Scientist: The target is a STAS/SEC14 domain-containing protein from Flavobacteriaceae, possibly a single domain of it: MKVVESSLFTHVVSSYSIVNGTVYFFENYYILEMTEGANVTFDNSRDLLELVNKHYGENQQFGIISNRVNSYSSNILDSDKFILHHKNAVGKAVVTYSKNSSINFELESHFCKLNKKEFNSLYEAIHWIEDLLNINRKTAV

The starting minibinder is: NKKEKIKEIMEFFSKFLEHKEKGVDIEKFKGGDYQVYNLFKQLLEKYSPEEIKKILEEILEKL

Folding the sequences together gives this model.
């Protein structure tokens, strides 16, 4: 289910067209939907990284949701570079709709040290991200 | 289920190597198979086929 086809669309703070797809910003998380056949790299994701920094800055914790409604690839070896620009990310939820996207998630998860979880529902992914944001001990005291 | 997914990745890798030896253009395979094959193409830029097989076997052993 795409964000624009969901009840979530009325709650989007802002949305942007980026080189590799569309990003939807919410108050405490963002949702990515890549275009069919995109080849995502660190170098071609600078537009996304600038927007993430603009919306959350260096001090706000946020969640990441990858809504894999399309088939695309990412440079699995770029994960360390992405992590350096997502220091305040509490986790990454990945929503898959196909066997091959689920297979990609399993391989990717072994190269990425960010807290990651796979879902078949966008709403379950959001619930998990919201739970991480509410129980993250970095915000205590 | 995770063990089954890793075993499928190993099968895809064997098939990918076979296609590469035959000169099959993987960019013609849009959709799911392209997604997996492109990951192997990226790994081969840094690792040998034997190293990738060992990485996959180590992942399977940890599950």
């Amino acid at each position: 289910m795409k964000v624009v086809e969901s009840s979530l669309f009325t709650h989007v703070v802002s949305s942007y067209s980026i080189v590799n797809g569309t990003v939807y910003f919410f108050e405490n998380y963002y949702i990515l939907e890549m275009t069919e056949g995109a080849n995502v790299t660190f170098d071609n994701s600078r537009d996304l990284l600038e927007l993430v920094n603009k919306h959350y800055g260096e001090n706000q914790q946020f969640g990441i949701i990858s809504n894999r409604v399309n088939s695309y690839s990412s440079n699995i070896l770029d994960s360390d570079k992405f992590i350096l620009h997502h220091k305040n990310a509490v986790g990454k939820a990945v929503v898959t709709y196909s066997k091959n996207s689920s297979i990609n998630f399993e391989l990717e998860s072994h190269f990425c040290k960010l807290n990651k979880k796979e879902f078949n529902s966008l709403y379950e992914a959001i619930h998990w991200i919201e739970d991480l944001l509410n129980i993250n001990r970095k915000t205590a005291v | 289920n995770k063990k089954e997914k890793i075993k499928e990745i190993m099968e895809f890798f064997s098939k990918f190597l076979e296609h590469k030896e035959k000169g099959v253009d993987i960019e013609k395979f849009k959709g799911g198979d392209y997604q997996v094959y492109n990951l192997f193409k990226q790994l081969l830029e840094k690792y040998s086929p034997e190293e990738i097989k060992k990485i996959l076997e180590e992942i399977l052993e940890k599950l």

Colleague: No binder here has been made or tested, so structures and binding effects alike are predictions.

Scientist: The first trial is L43F+L56F. Is binding predicted to improve on the starting design?

Colleague: No, it is predicted to decline. The binder's L43, in helix 2, rests against target I76 and F111, while its L56, in helix 3, only grazes target L107. With both phenylalanines, the complex cannot be modelled reliably. The rings may be too bulky, but there are no new contacts to check.

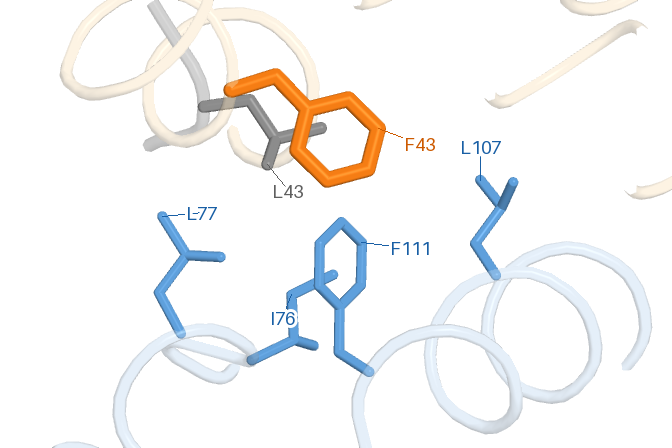
L43F near target I76, L77, L107 and F111, with the old side chain gray, the new one orange and target residues blue. Dashes in these pictures mark polar contacts in a single prediction; the text follows the consensus of the predictions, so the two can differ.

Scientist: Will L43F alone let the binder engage the target more strongly?

Colleague: No, less strongly, the prediction says. Again no dependable binding arrangement emerges, so this mutation is enough to do harm. A rigid ring probably cannot fit where leucine meets target I76 and F111.

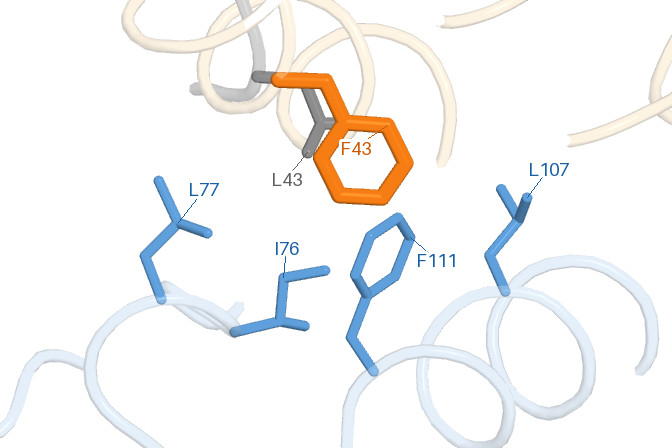
L43F beside target I76, L77, L107 and F111.

Scientist: Would I6M, in helix 1, make a stronger or weaker candidate?

Colleague: Neither; it seems equivalent in the model. Isoleucine and methionine both just brush target E106, so the swap changes little at the interface. I6 stays.

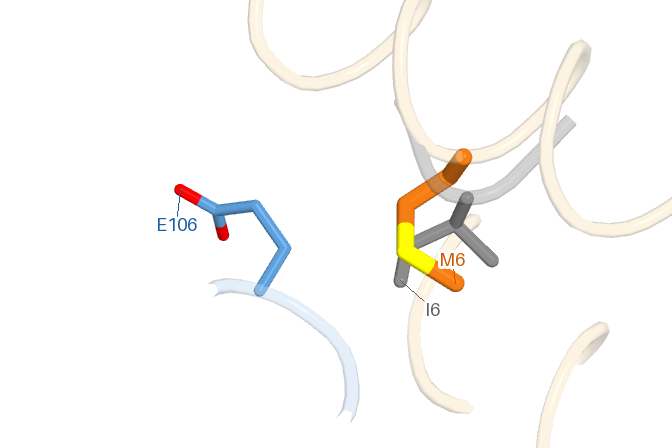
I6M near target E106.

Scientist: Does predicted binding rise after E8D?

Colleague: No, it stays flat. The binder's E8, in helix 1, forms a salt bridge with target K99 and leans on I103. The shorter aspartate keeps both, suggesting that either acid can reach the lysine. The starting design remains the running best.

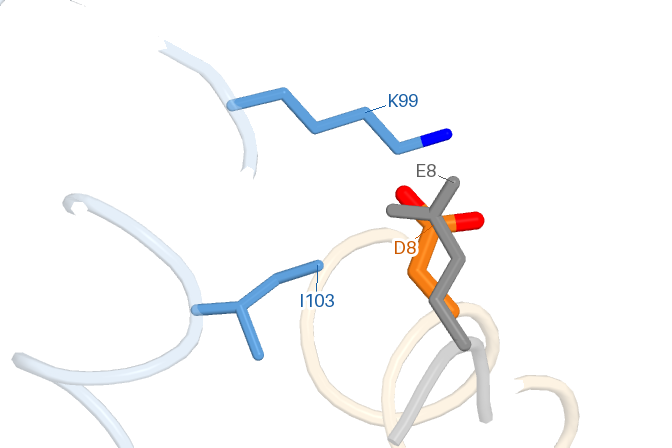
E8D with target K99 and I103.

Scientist: Compared with the running best, does Q35H+L63A improve binding?

Colleague: Yes, predicted binding improves, and both mutations are carried forward. In helix 2, Q35 hydrogen-bonds to the backbone of target Y72 and touches N104. Histidine instead lies against target loop residues G37, S71, Y72 and S73, hydrogen-bonding to the S71 backbone and to both backbone and side chain of S73. The binder's last residue, 63, has no lasting target contact in either form. A polar ring suiting these loops is the likelier explanation, though this trial cannot separate the mutations.

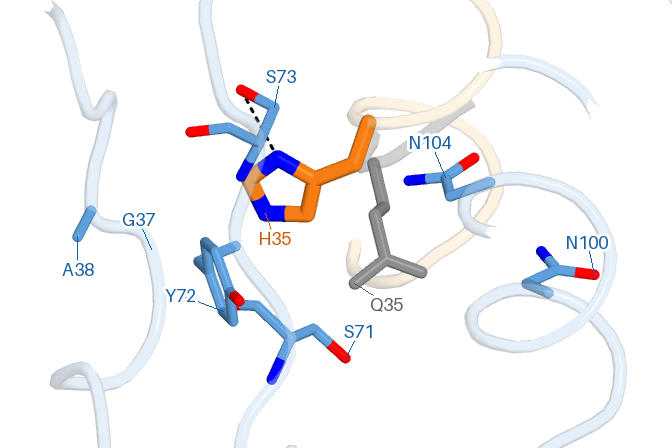
Q35H among target G37, S71, Y72, S73 and N104.

Scientist: Will H35M+K46Y give a stronger hold?

Colleague: No, a weaker one is predicted. Methionine touches target S71 and N104 but makes none of histidine's hydrogen bonds. Further along helix 2, tyrosine lies against target L77, as K46 does. The binder's K5 also loses its salt bridge to target E106. The missing polar contacts may matter, but either mutation could contribute.

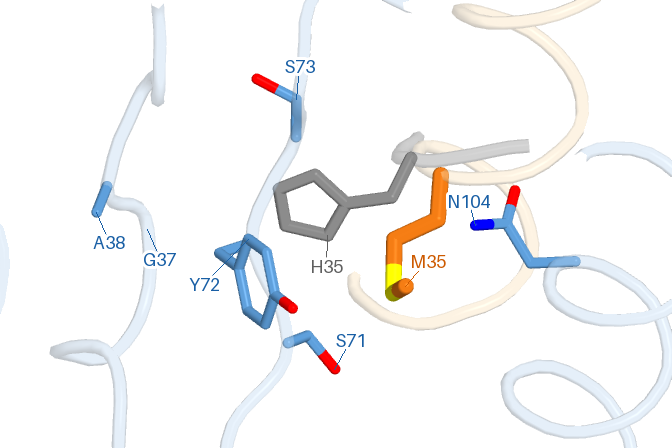
H35M near target G37, S71, Y72, S73 and N104.

Scientist: Is H35V a stronger or weaker candidate?

Colleague: Weaker, by the prediction. Valine still touches target S71, Y72 and S73, but gives up G37 and the hydrogen bonds. As a lone mutation, it suggests that these loops want more than a nonpolar surface to rest on. H35 stays.

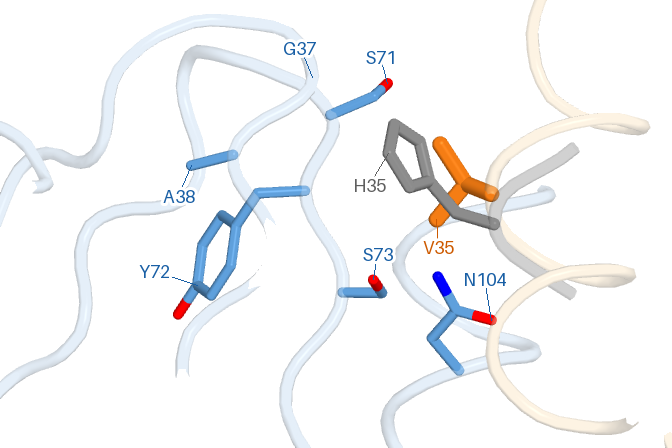
H35V alongside target G37, S71, Y72 and S73.

Scientist: Does binding rise after D33K+L56A?

Colleague: No, the model has it falling. The binder's D33, in helix 2, hydrogen-bonds to target N100, which lysine hardly reaches. Alanine at 56 gives up the faint contact with target L107 and might also loosen the binder's core. Their shares of the decline are unresolved.

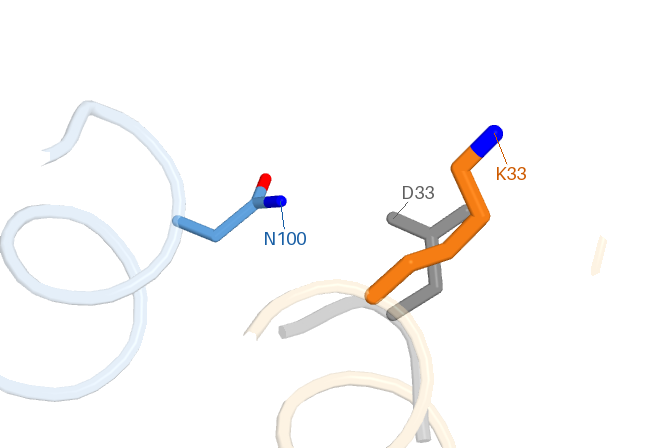
D33K near target N100.

Scientist: Does I59M improve on the running best?

Colleague: Yes, predicted binding improves greatly, making this the new running best. In helix 3, I59 sits against target H110. Methionine keeps that contact and reaches L107 too, while the binder's nearby I55 now meets target F111. A longer, flexible, nonpolar side chain seems to fill out the hydrophobic patch on this target helix.

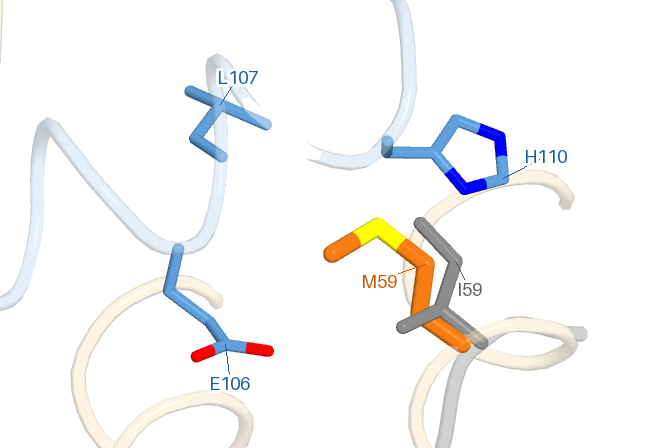
I59M with target E106, L107 and H110.

Scientist: Will Q42E+M59N let the binder engage more strongly?

Colleague: No, less strongly in the model. In helix 2, Q42 hydrogen-bonds to the backbone of target S74 and I76. Glutamate keeps the I76 bond but loses S74, plausibly because it lacks glutamine's donor group. Asparagine at 59 hydrogen-bonds to target H110 but leaves L107. Either loss could explain the result.

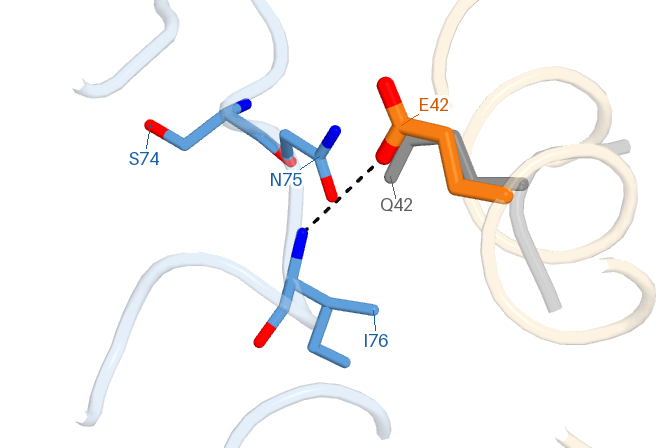
Q42E beside target S74, N75 and I76.

Scientist: Would M59R be a stronger or weaker candidate?

Colleague: Far weaker, according to the prediction. Arginine gains a salt bridge to target E106 and hydrogen bonds to S109 and H110. However, it leaves L107, and the binder's I55 parts from target F111. Polar bonds on an exposed surface compete with water, and these apparently cannot repay the lost hydrophobic packing.

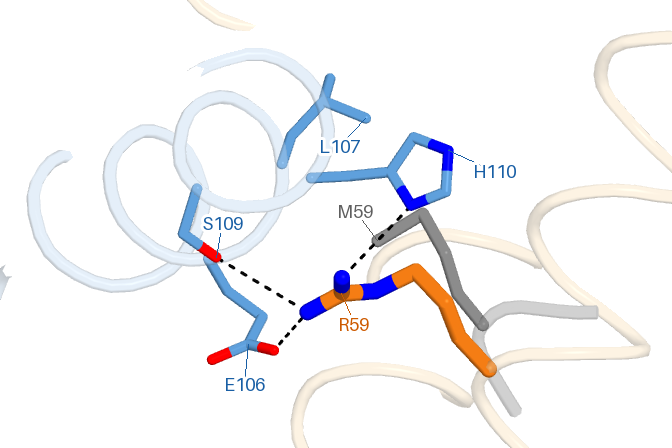
M59R among target E106, L107, S109 and H110.

Scientist: Does computed binding rise with Y47L?

Colleague: No, it falls. The binder's Y47, in the loop after helix 2, lies against target F111. Leucine holds no lasting target contact, and the binder's M59 slips off target L107. Tyrosine's larger ring probably supplies the reach to cover this edge of the patch.

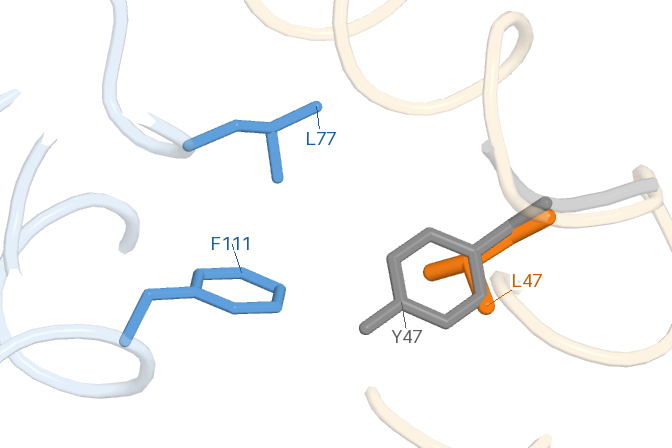
Y47L near target L77 and F111.

Scientist: Is L43V an improvement over the running best?

Colleague: No, predicted binding declines. L43 now contacts target I76, L107 and F111, and the shorter valine misses L107. The binder's I55 and M59 also lose target F111 and L107, respectively. With phenylalanine faring worse too, this site appears to want leucine's size and shape.

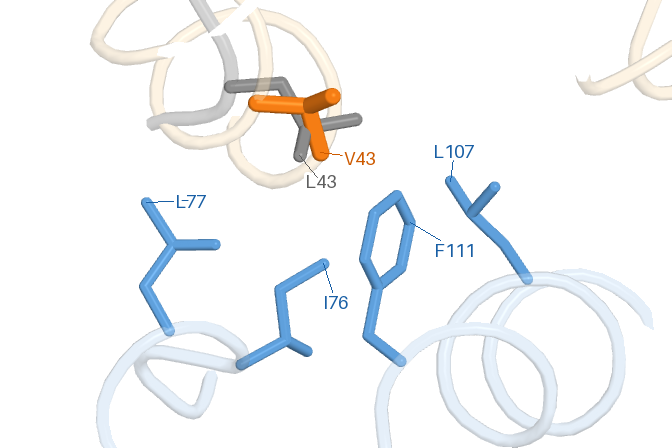
L43V facing target I76, L77, L107 and F111.

Scientist: Will H35Y+V36S make the binder engage more strongly?

Colleague: No, it is expected to engage less strongly. Tyrosine touches target Y72 and S73 but loses G37, S71 and the S73 hydrogen bonds. Next door, serine trades V36's packing against target N100 and I103 for a hydrogen bond to N104. The binder's G32 and D33 also lose their bonds to target N100. This end of helix 2 seems less well seated, through either mutation or both.

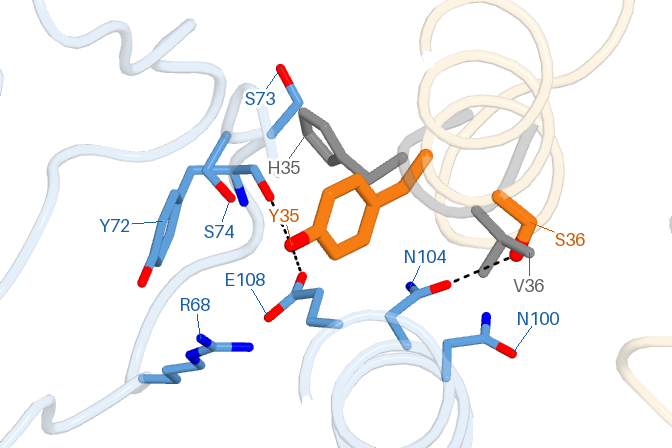
H35Y+V36S near target Y72, S73, N100 and N104.

Scientist: Does F40V make a stronger or weaker candidate?

Colleague: A much weaker one, in the model. The binder's F40, in helix 2, presses on target L107, which valine cannot steadily reach. In helix 1, the binder's I9 and F12 also lose target E106 and I103, respectively. That spread suggests the ring both covers L107 and props up the neighbouring helix.

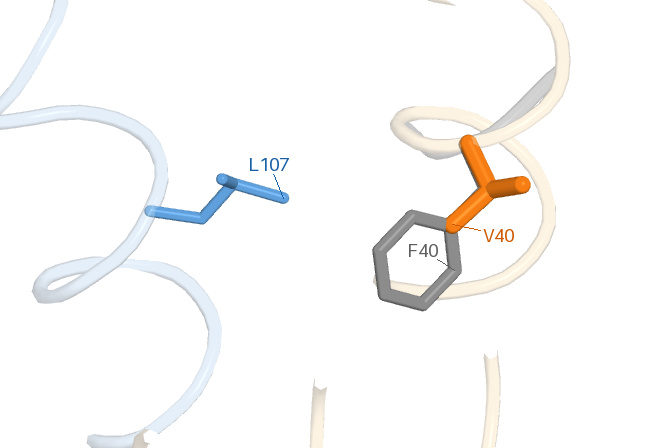
F40V near target L107.

Scientist: Does binding rise after K2R+Y47L?

Colleague: No, it is predicted to fall. At the start of helix 1, arginine keeps K2's packing and salt bridge with target E106. Leucine at 47 only skims target F111, and the binder's M59 again loses target L107. This resembles Y47L alone, so arginine evidently does not rescue it.

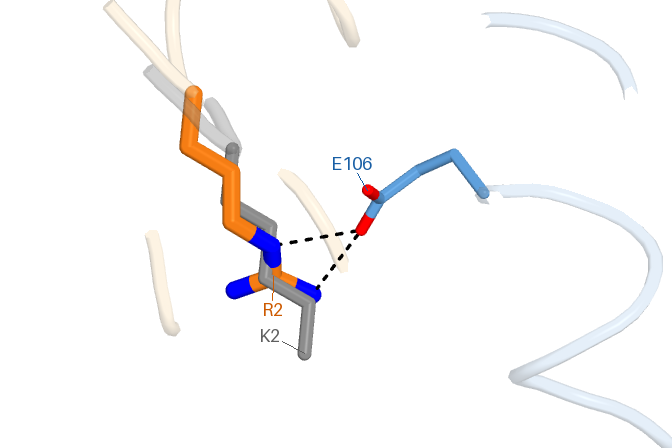
K2R beside target E106.

Scientist: Against the running best, does I9L improve binding?

Colleague: Yes, predicted binding improves, and L9 is kept. In helix 1, I9 contacts target I103, E106 and L107; leucine keeps just the hydrophobic I103 and L107. The binder's G32 also loses its backbone bond to target N100. The contacts don't explain the gain, though leucine generally suits a helix better than isoleucine.

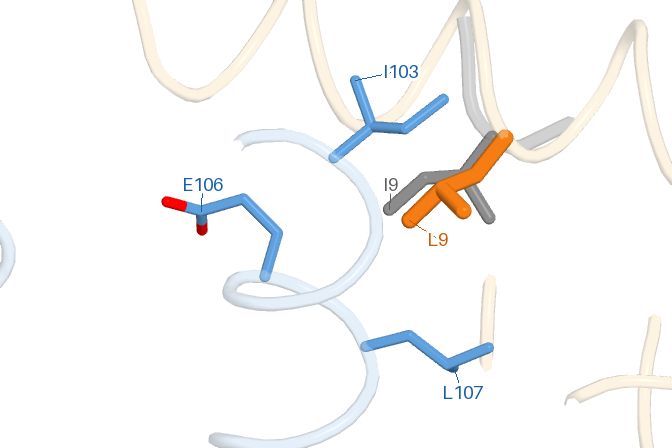
I9L with target I103, E106 and L107.

Scientist: Will V36A+L39M let the binder hold more strongly?

Colleague: No, less strongly, as modelled. In helix 2, alanine gives up V36's packing on target N100 and I103 and scarcely meets N104. Methionine keeps L39's contacts with target N104 and L107 and adds I76 and E108. That wider reach may not offset a gap at 36, but neither mutation is tried alone.

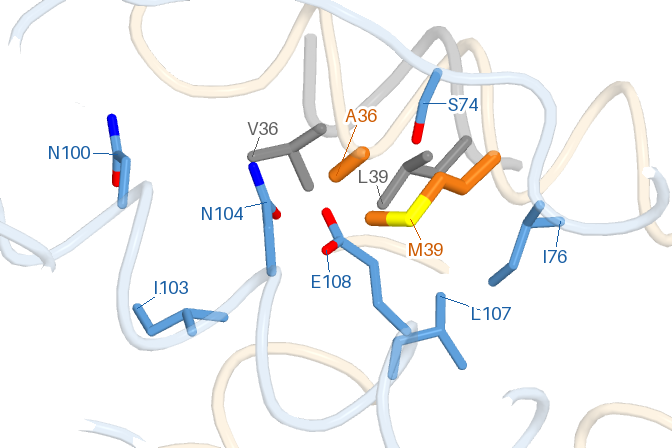
V36A+L39M near target I76, N100, I103, N104, L107 and E108.

Scientist: Which design is best overall?

Colleague: The one carrying I9L+Q35H+I59M+L63A, with a confidently modelled interface and far better predicted binding than the start. Its sequence is: NKKEKIKELMEFFSKFLEHKEKGVDIEKFKGGDYHVYNLFKQLLEKYSPEEIKKILEEMLEKA

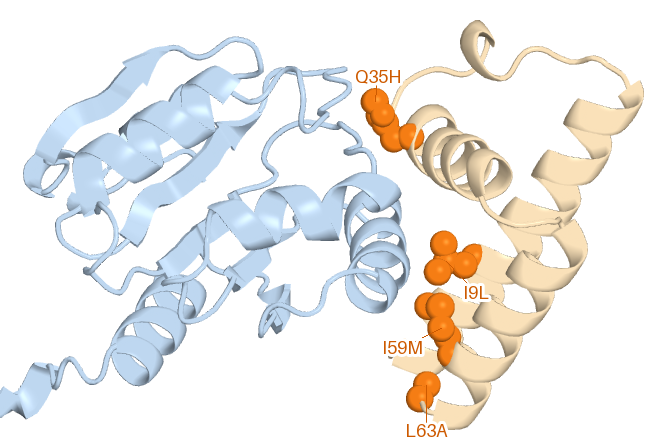
The final complex, with the target pale blue, the binder pale orange and side chains that differ from the start as orange spheres.

Scientist: What does this target want from a binder?

Colleague: The predictions favor well-fitted nonpolar cover for target I103, L107, H110 and F111, along with nearby I76. On the binder, that means leucine at 9 and 43, aromatic rings at 40 and 47, and flexible methionine at 59, with F12, V36, L39 and I55 completing the surface.

Around that patch, they favor histidine at binder position 35, hydrogen-bonding to target S73. The binder's D33 and Q42 bond to target N100 and the S74 and I76 backbone, though both are only changed alongside other mutations. The binder's K5 pairs with target E106 and E118, and either acid at binder position 8 serves target K99.

The predictions argue against shrinking binder residues 40, 43 or 47, putting phenylalanine at 43, giving up the hydrogen bonds at 35, or trading hydrophobic packing at 59 for charged contacts.